Engineer: How does a nanobody grip a site that mixes greasy loop residues with the charged side chains of a helix? The target is a bacterial 3-methylmercaptopropionyl-CoA ligase, possibly just one domain of it.

Target: MGYFDEDGFLYLCDRAKDMIISGGVNIYPAEIEGELAKMPGVADCAVFGIPDEEYGEAVCAVVQPMPGIELSEAEVKAFLRGQVAGYKVPKRVDLAAELPREDSGKIFKRKLREPFWAGMERRI

Starting nanobody: QVQLQESGGGLVQAGGSLRLSCAVSGITSIIALMYWYRQAPGKQRELVAIIFRSGLTFYADSAKGRFTISRDNTKNTVYLQMDNLKPEDTAVYYCNASSEYDSYWGQGTQVTVSS

Computed backbone of the complex, before any changes:
Amino acid sequence: MGYFDEDGFLYLCDRAKDMIISGGVNIYPAEIEGELAKMPGVADCAVFGIPDEEYGEAVCAVVQPMPGIELSEAEVKAFLRGQVAGYKVPKRVDLAAELPREDSGKIFKRKLREPFWAGMERRI
Amino acid sequence: QVQLQESGGGLVQAGGSLRLSCAVSGITSIIALMYWYRQAPGKQRELVAIIFRSGLTFYADSAKGRFTISRDNTKNTVYLQMDNLKPEDTAVYYCNASSEYDSYWGQGTQVTVSS
Repeated sequence: MGYFDEDGFLYLCDRAKDMIISGGVNIYPAEIEGELAKMPGVADCAVFGIPDEEYGEAVCAVVQPMPGIELSEAEVKAFLRGQVAGYKVPKRVDLAAELPREDSGKIFKRKLREPFWAGMERRI
Repeated sequence: QVQLQESGGGLVQAGGSLRLSCAVSGITSIIALMYWYRQAPGKQRELVAIIFRSGLTFYADSAKGRFTISRDNTKNTVYLQMDNLKPEDTAVYYCNASSEYDSYWGQGTQVTVSS
């Protein structure tokens, strides 16, 4: 009871790893994902941090349009300009017809994010 | 300097029509999205319609079937054709133009629908 509260502990760890630190500012993907879920023509999305020389991390979004809808990076960014503070608008937006999912049906964000971090030097 | 100039508001009887226009000047970026919002006295600003550069449109439930948003990409101008107007459509109507870099608001135009 209490201590391990597995859902709570695992949830907090996932949120900490999911957090983006850009230029020393904390950005939570769930806020941006929540706004993108409201965007007309968006079926699903995933938001995560990618390496950035200037800010350490930058925001990246992968957006799945609804069937038959064609969206652009510029349109996604423009929508978010009206919804979130400017520093939270993704530096990069990729459009994908499908998003990878685990057997549970949840988006497999690690598969999207890992290629951006491959080969990065370990630092302590 | 980017400027948005709304026009076409005014007083109209219920059942009537108005066409709003919003011309954007001074912008060098592509305007990806253009919007109409409205705000009635004592209420929060609410979305009316969105139009994408591609011509794709979306409408709030209150506007569906009565209002038509359109845009002229060569003039950077968005329009709202409002038909079968009702007293509850009385509000200040605002346009918004958004690029991937910034978002700009107009000053608003008053629409008053008398019964």

Analyst: It has to cover nonpolar surface while accommodating the charges. The target's loops present M39, P40, G41, I69 and L71, and its helix presents A74, E75, K77, A78, F79 and R81, with each chain numbered sequentially. All structures and effects here are model predictions, plausible but untested. Each round is compared with the template, the best design so far.

Engineer: What does S99→E in the nanobody's CDR3 do?

Analyst: It is predicted to weaken binding sharply. S99 only grazes the target's A78 and R81, and with glutamate the model finds no convincing pose. A longer, charged side chain may not fit here, even near an arginine.

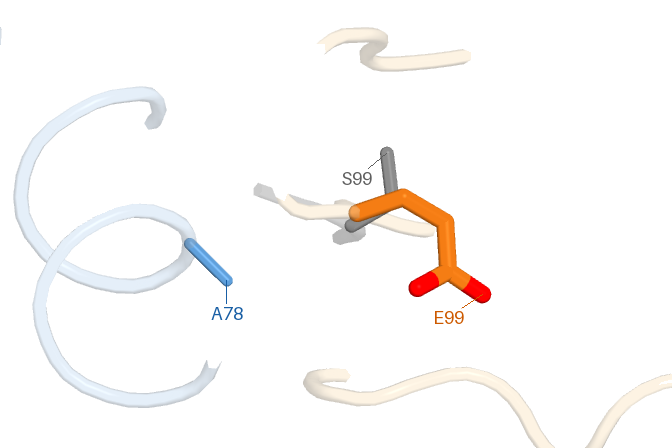
S99→E near the target's A78, with the old side chain gray, the new one orange and target residues blue. These views use one predicted model apiece and draw its polar contacts as dashes; only those that persist from model to model count as bonds in the text.

Engineer: And F58→L in CDR2?

Analyst: That scores far below the template. F58 rests on the target's P40 and G41, whereas the leucine variant has no reliable placement. Aromatic rings stack well on proline, which leucine probably cannot imitate.

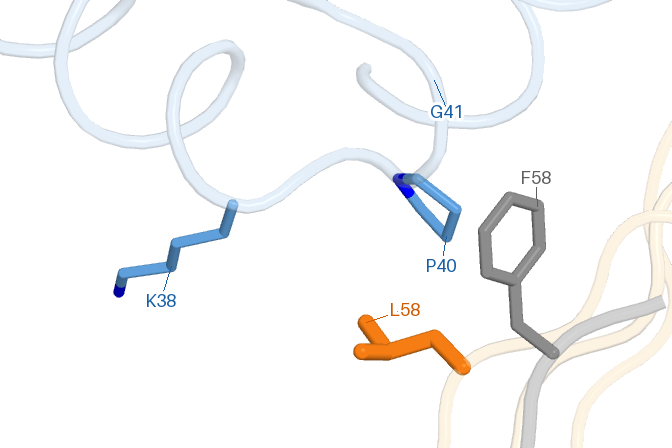
F58→L beside the target's K38, P40 and G41.

Engineer: What about Y35→A in CDR1 with F52→W in CDR2?

Analyst: The pair is expected to reduce affinity. A35 loses tyrosine's light touch on the target's A78 and F79, while W52 keeps M39 and E75 but leaves L71. The nanobody's I50 gains the target's F79, and its E100 forms a salt bridge with K77, evidently without compensating. Either mutation could be responsible.

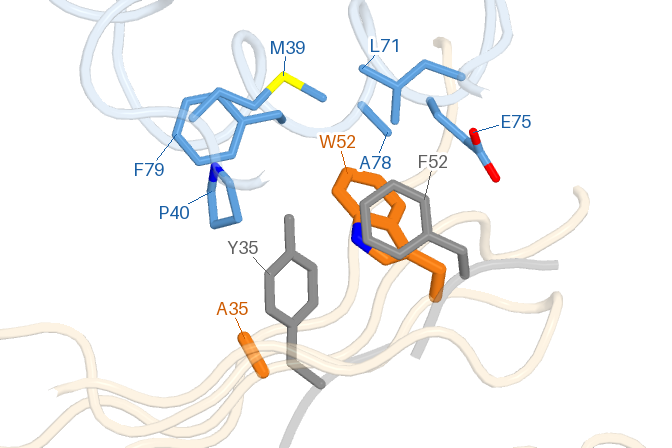
Y35→A and F52→W with the target's M39, P40, L71, E75, A78 and F79.

Engineer: How does L56→W in CDR2 fare?

Analyst: It is predicted to boost binding and becomes the template. Leucine reaches only the target's I69, but tryptophan also covers P40 and G41. Its broad ring seems suited to lying across proline and the exposed backbone of glycine.

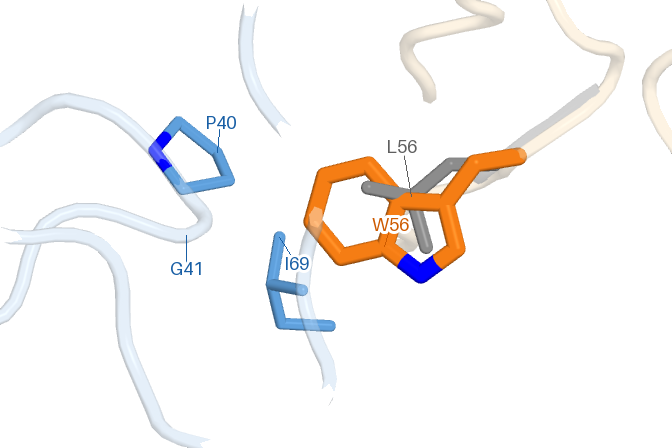
L56→W by the target's P40, G41 and I69.

Engineer: Suppose CDR3 takes S98→A and D102→G?

Analyst: Together they score below the template. A98 still sits against the target's A78, and G102 remains marginal to R81, but the nanobody's Y101 loses its backbone hydrogen bond to R81. Removing a hydroxyl and adding a flexible glycine may unsettle the loop.

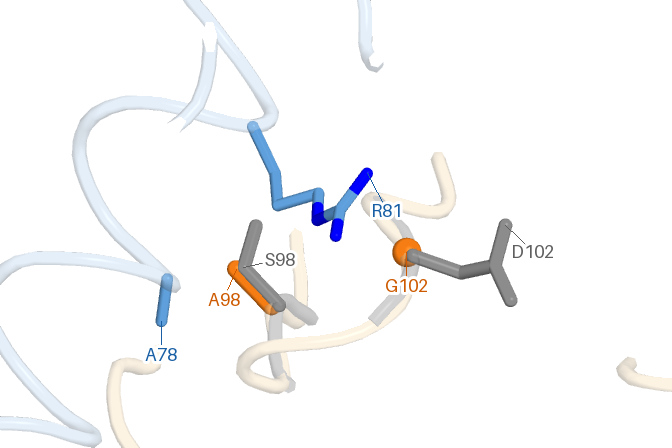
S98→A and D102→G near the target's A78 and R81.

Engineer: What happens with W56→Y and Y101→D?

Analyst: They are predicted to diminish binding. Y56 covers the same target residues as tryptophan, and D101 keeps the backbone hydrogen bond to R81, so the contacts leave the decline unexplained.

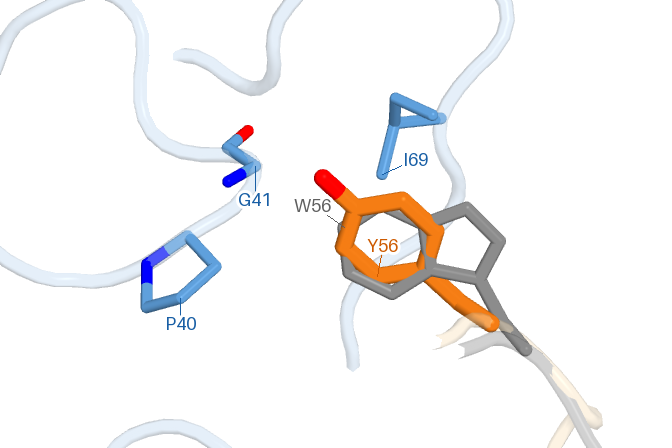
W56→Y against the target's P40, G41 and I69.

Engineer: And R53→S in CDR2?

Analyst: This mutation is expected to enhance affinity, and it joins the template. Despite their opposite charges, arginine hardly meets the target's E75. Serine hydrogen-bonds to it through both backbone and side chain, suggesting that a short donor is better placed than a long, mobile one.

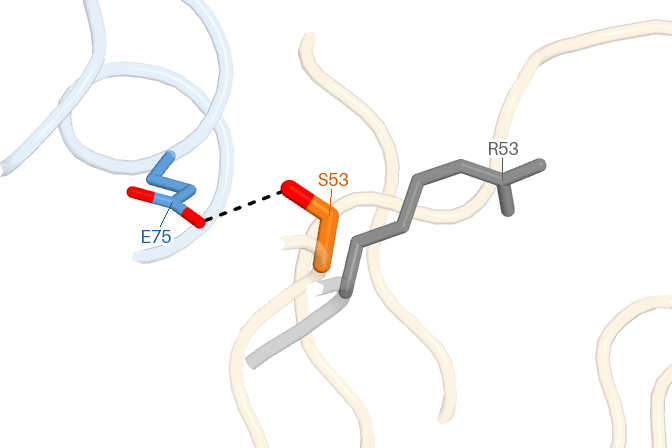
R53→S next to the target's E75.

Engineer: What comes of D102→E?

Analyst: Predicted binding is essentially unchanged, so the template stays. Both acids merely brush the target's R81, and the extra length brings no salt bridge.

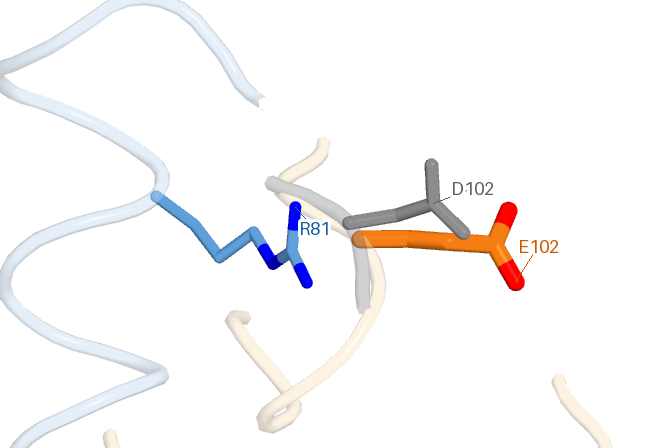
D102→E near the target's R81.

Engineer: How about S103→T, also in CDR3?

Analyst: It scores level with the template and is not kept. Serine lies against the target's R81 and threonine only skims it, so that contact appears to matter little.

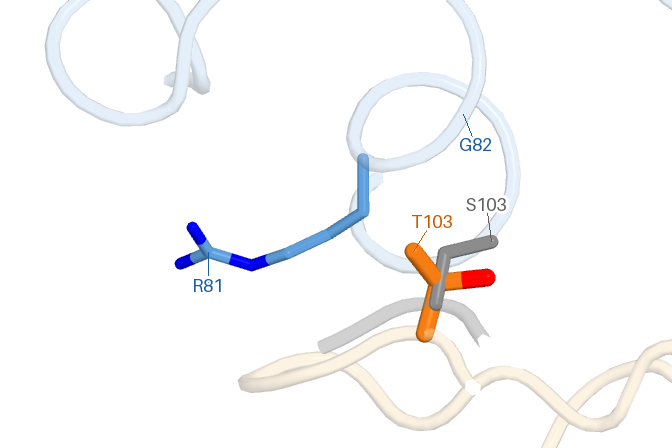
S103→T beside the target's R81 and G82.

Engineer: What does D102→G do alone?

Analyst: It is expected to leave affinity about the same and is not adopted. Position 102 stays peripheral; the nanobody's Y101 loses its backbone bond to the target's R81, while E100 gains a salt bridge to K77. This points toward S98→A as the earlier pair's liability, although the template has since changed.

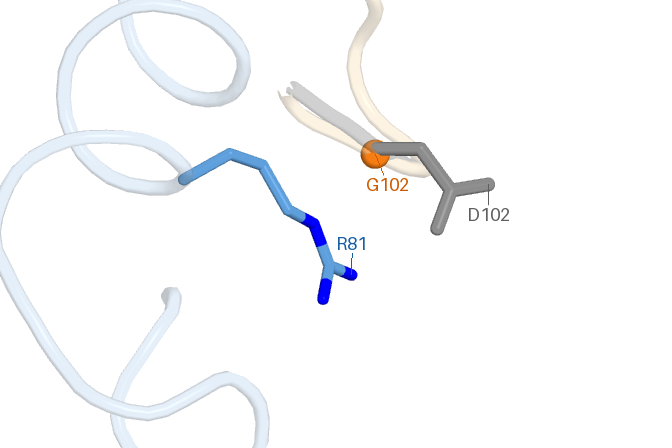
D102→G with the target's R81.

Engineer: And L33→F in CDR1 with S103→E?

Analyst: Binding is predicted to weaken greatly. L33 nestles against the target's E75, A78 and F79, and S103 against R81, but the variant has no dependable pose. Phenylalanine may crowd the helix, though the new glutamate could also be at fault.

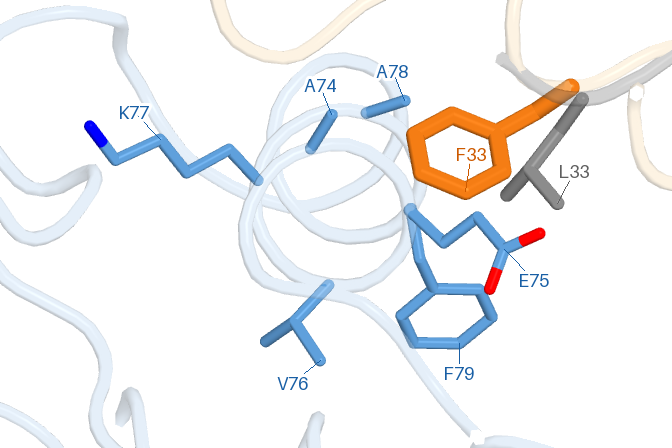
L33→F laid onto the earlier design's pose, with the target's helix from A74 to F79.

Engineer: What of A32→Y in CDR1 with D102→Y?

Analyst: That variant scores below the template. Y32 keeps alanine's contacts with the target's A74 and E75, and Y102 stays marginal to R81. The nanobody's E100 gains the K77 salt bridge, but its L33 and S53 both lose hold of E75. Bulk at 32 may displace them, though neither mutation is isolated.

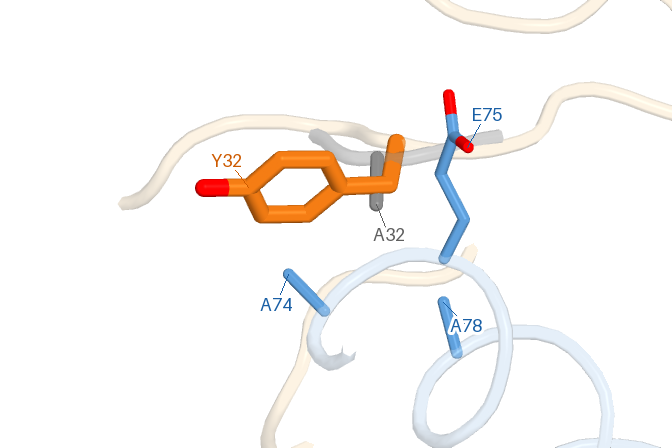
A32→Y near the target's A74, E75 and A78.

Engineer: How does F58→L behave on the present template?

Analyst: It is predicted to diminish binding severely. Leucine touches the target's P40 as phenylalanine does, but the nanobody's W56 loses that proline. The ring at 58 may also help position its neighbor.

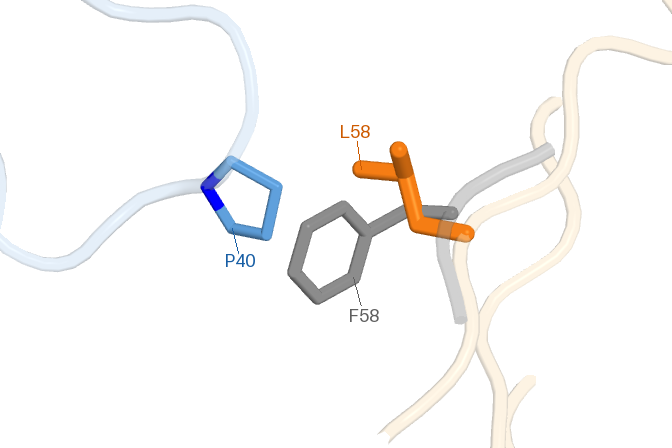
F58→L at the target's P40.

Engineer: What if CDR2 takes F52→R and S54→R?

Analyst: Expect a steep reduction in affinity. F52 lies on the target's L71 and E75, and S54 grazes E75, but with both arginines no credible pose emerges. Attraction to glutamate probably cannot repay the added bulk and lost aromatic packing.

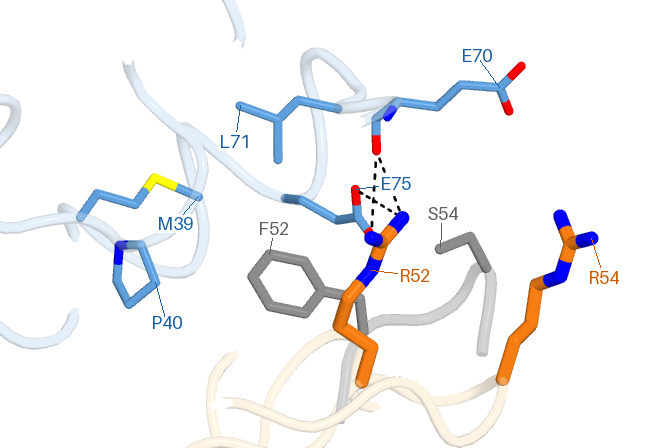
F52→R and S54→R with the target's M39, P40, E70, L71 and E75.

Engineer: And I30→S in CDR1 with S99→T?

Analyst: The combination is predicted to strengthen binding, and both mutations enter the template. The contacts do not say why: neither residue at 30 steadily meets the target, and T99 brushes A78 and R81 just as serine does. Loop shape may be involved, but neither mutation can be credited alone.

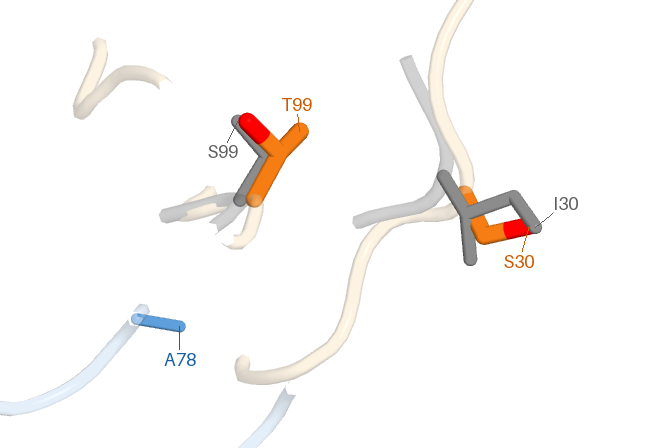
I30→S and S99→T, with the target's A78.

Engineer: What follows from W56→Y with F58→Y?

Analyst: They score on a par with the template, which stands. Y56 still spans the target's P40, G41 and I69, Y58 holds P40, and the nanobody's F52 now reaches P40 too. Preserving the rings seems sufficient.

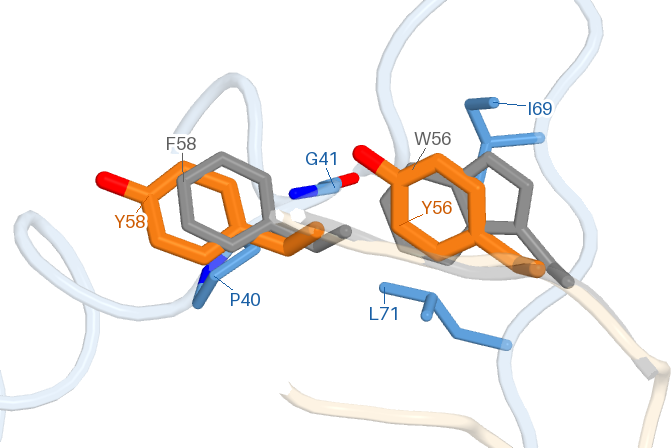
W56→Y and F58→Y by the target's P40, G41, I69 and L71.

Engineer: And W56→Y by itself?

Analyst: No real change in affinity is expected, so tryptophan stays. Tyrosine keeps the same packing and adds a hydrogen bond to the backbone of the target's G41, while the nanobody's F52 again reaches P40. This hints that Y101→D causes the decline in the earlier pairing, albeit on a different template.

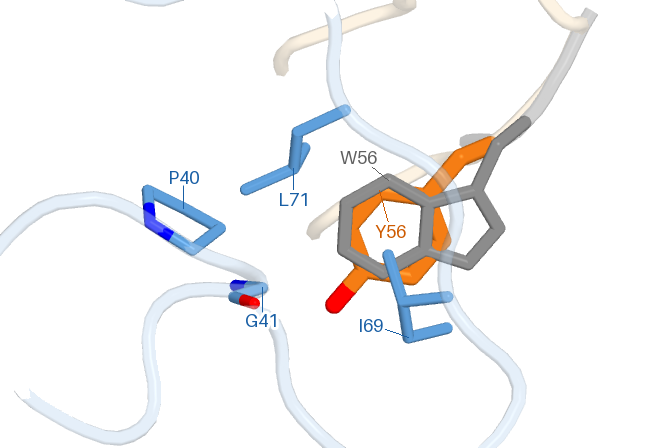
W56→Y with the target's P40, G41, I69 and L71.

Engineer: What about W56→L?

Analyst: It is predicted to weaken binding. Leucine retains the target's I69 but gives up P40 and G41, and the nanobody's S53 loses its hydrogen bonds to E75. A ring at 56 may therefore steady more of CDR2.

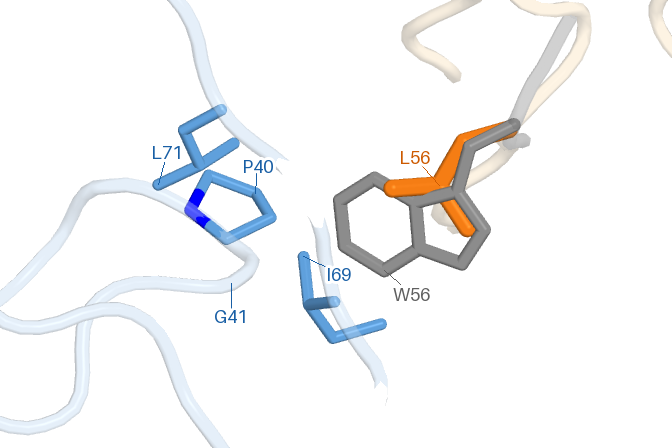
W56→L beside the target's P40, G41, I69 and L71.

Engineer: Which design comes out best?

Analyst: The one carrying I30→S, R53→S, L56→W and S99→T. It scores far above the starting nanobody, and its modelled interface is confident.

Final nanobody: QVQLQESGGGLVQAGGSLRLSCAVSGITSSIALMYWYRQAPGKQRELVAIIFSSGWTFYADSAKGRFTISRDNTKNTVYLQMDNLKPEDTAVYYCNASTEYDSYWGQGTQVTVSS

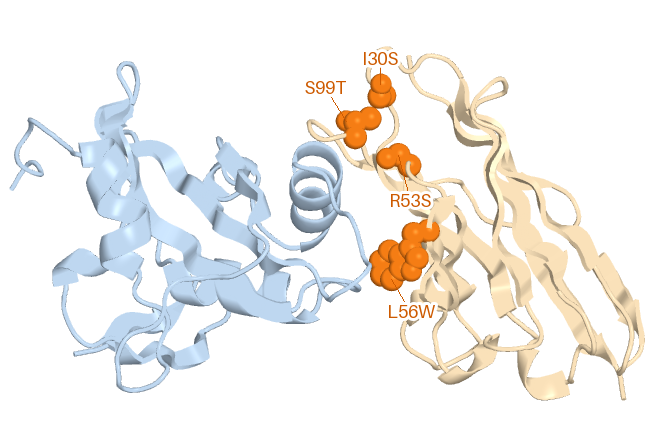
The whole final complex, with the target pale blue, the nanobody pale orange and side chains that differ from the start as orange spheres.

Engineer: So what does this target want from a binder?

Analyst: The predictions favor aromatic rings over its loops: tryptophan or tyrosine at nanobody position 56 across P40, G41 and I69, and phenylalanine or perhaps tyrosine at 58, joining I50 on P40. Leucine does worse at both positions. The nanobody's F52 bridges to the helix through L71 and E75.

Along the helix, they favor compact side chains: serine at nanobody position 53 to hydrogen-bond with E75, with A32, L33 and S98 lying against the surface. The nanobody's E100 rests on A74 and K77, and its backbone and that of Y101 bond to R81. Serine at 30 and threonine at 99 are favored as a pair, while 102 tolerates glutamate or glycine.

They disfavor glutamate at 99 and, on the weaker evidence of paired mutations, extra bulk at 32, 33 or 52, arginines at 52 and 54, alanine at 98 and aspartate at 101. Close fit appears to count for more here than simply placing an opposite charge nearby.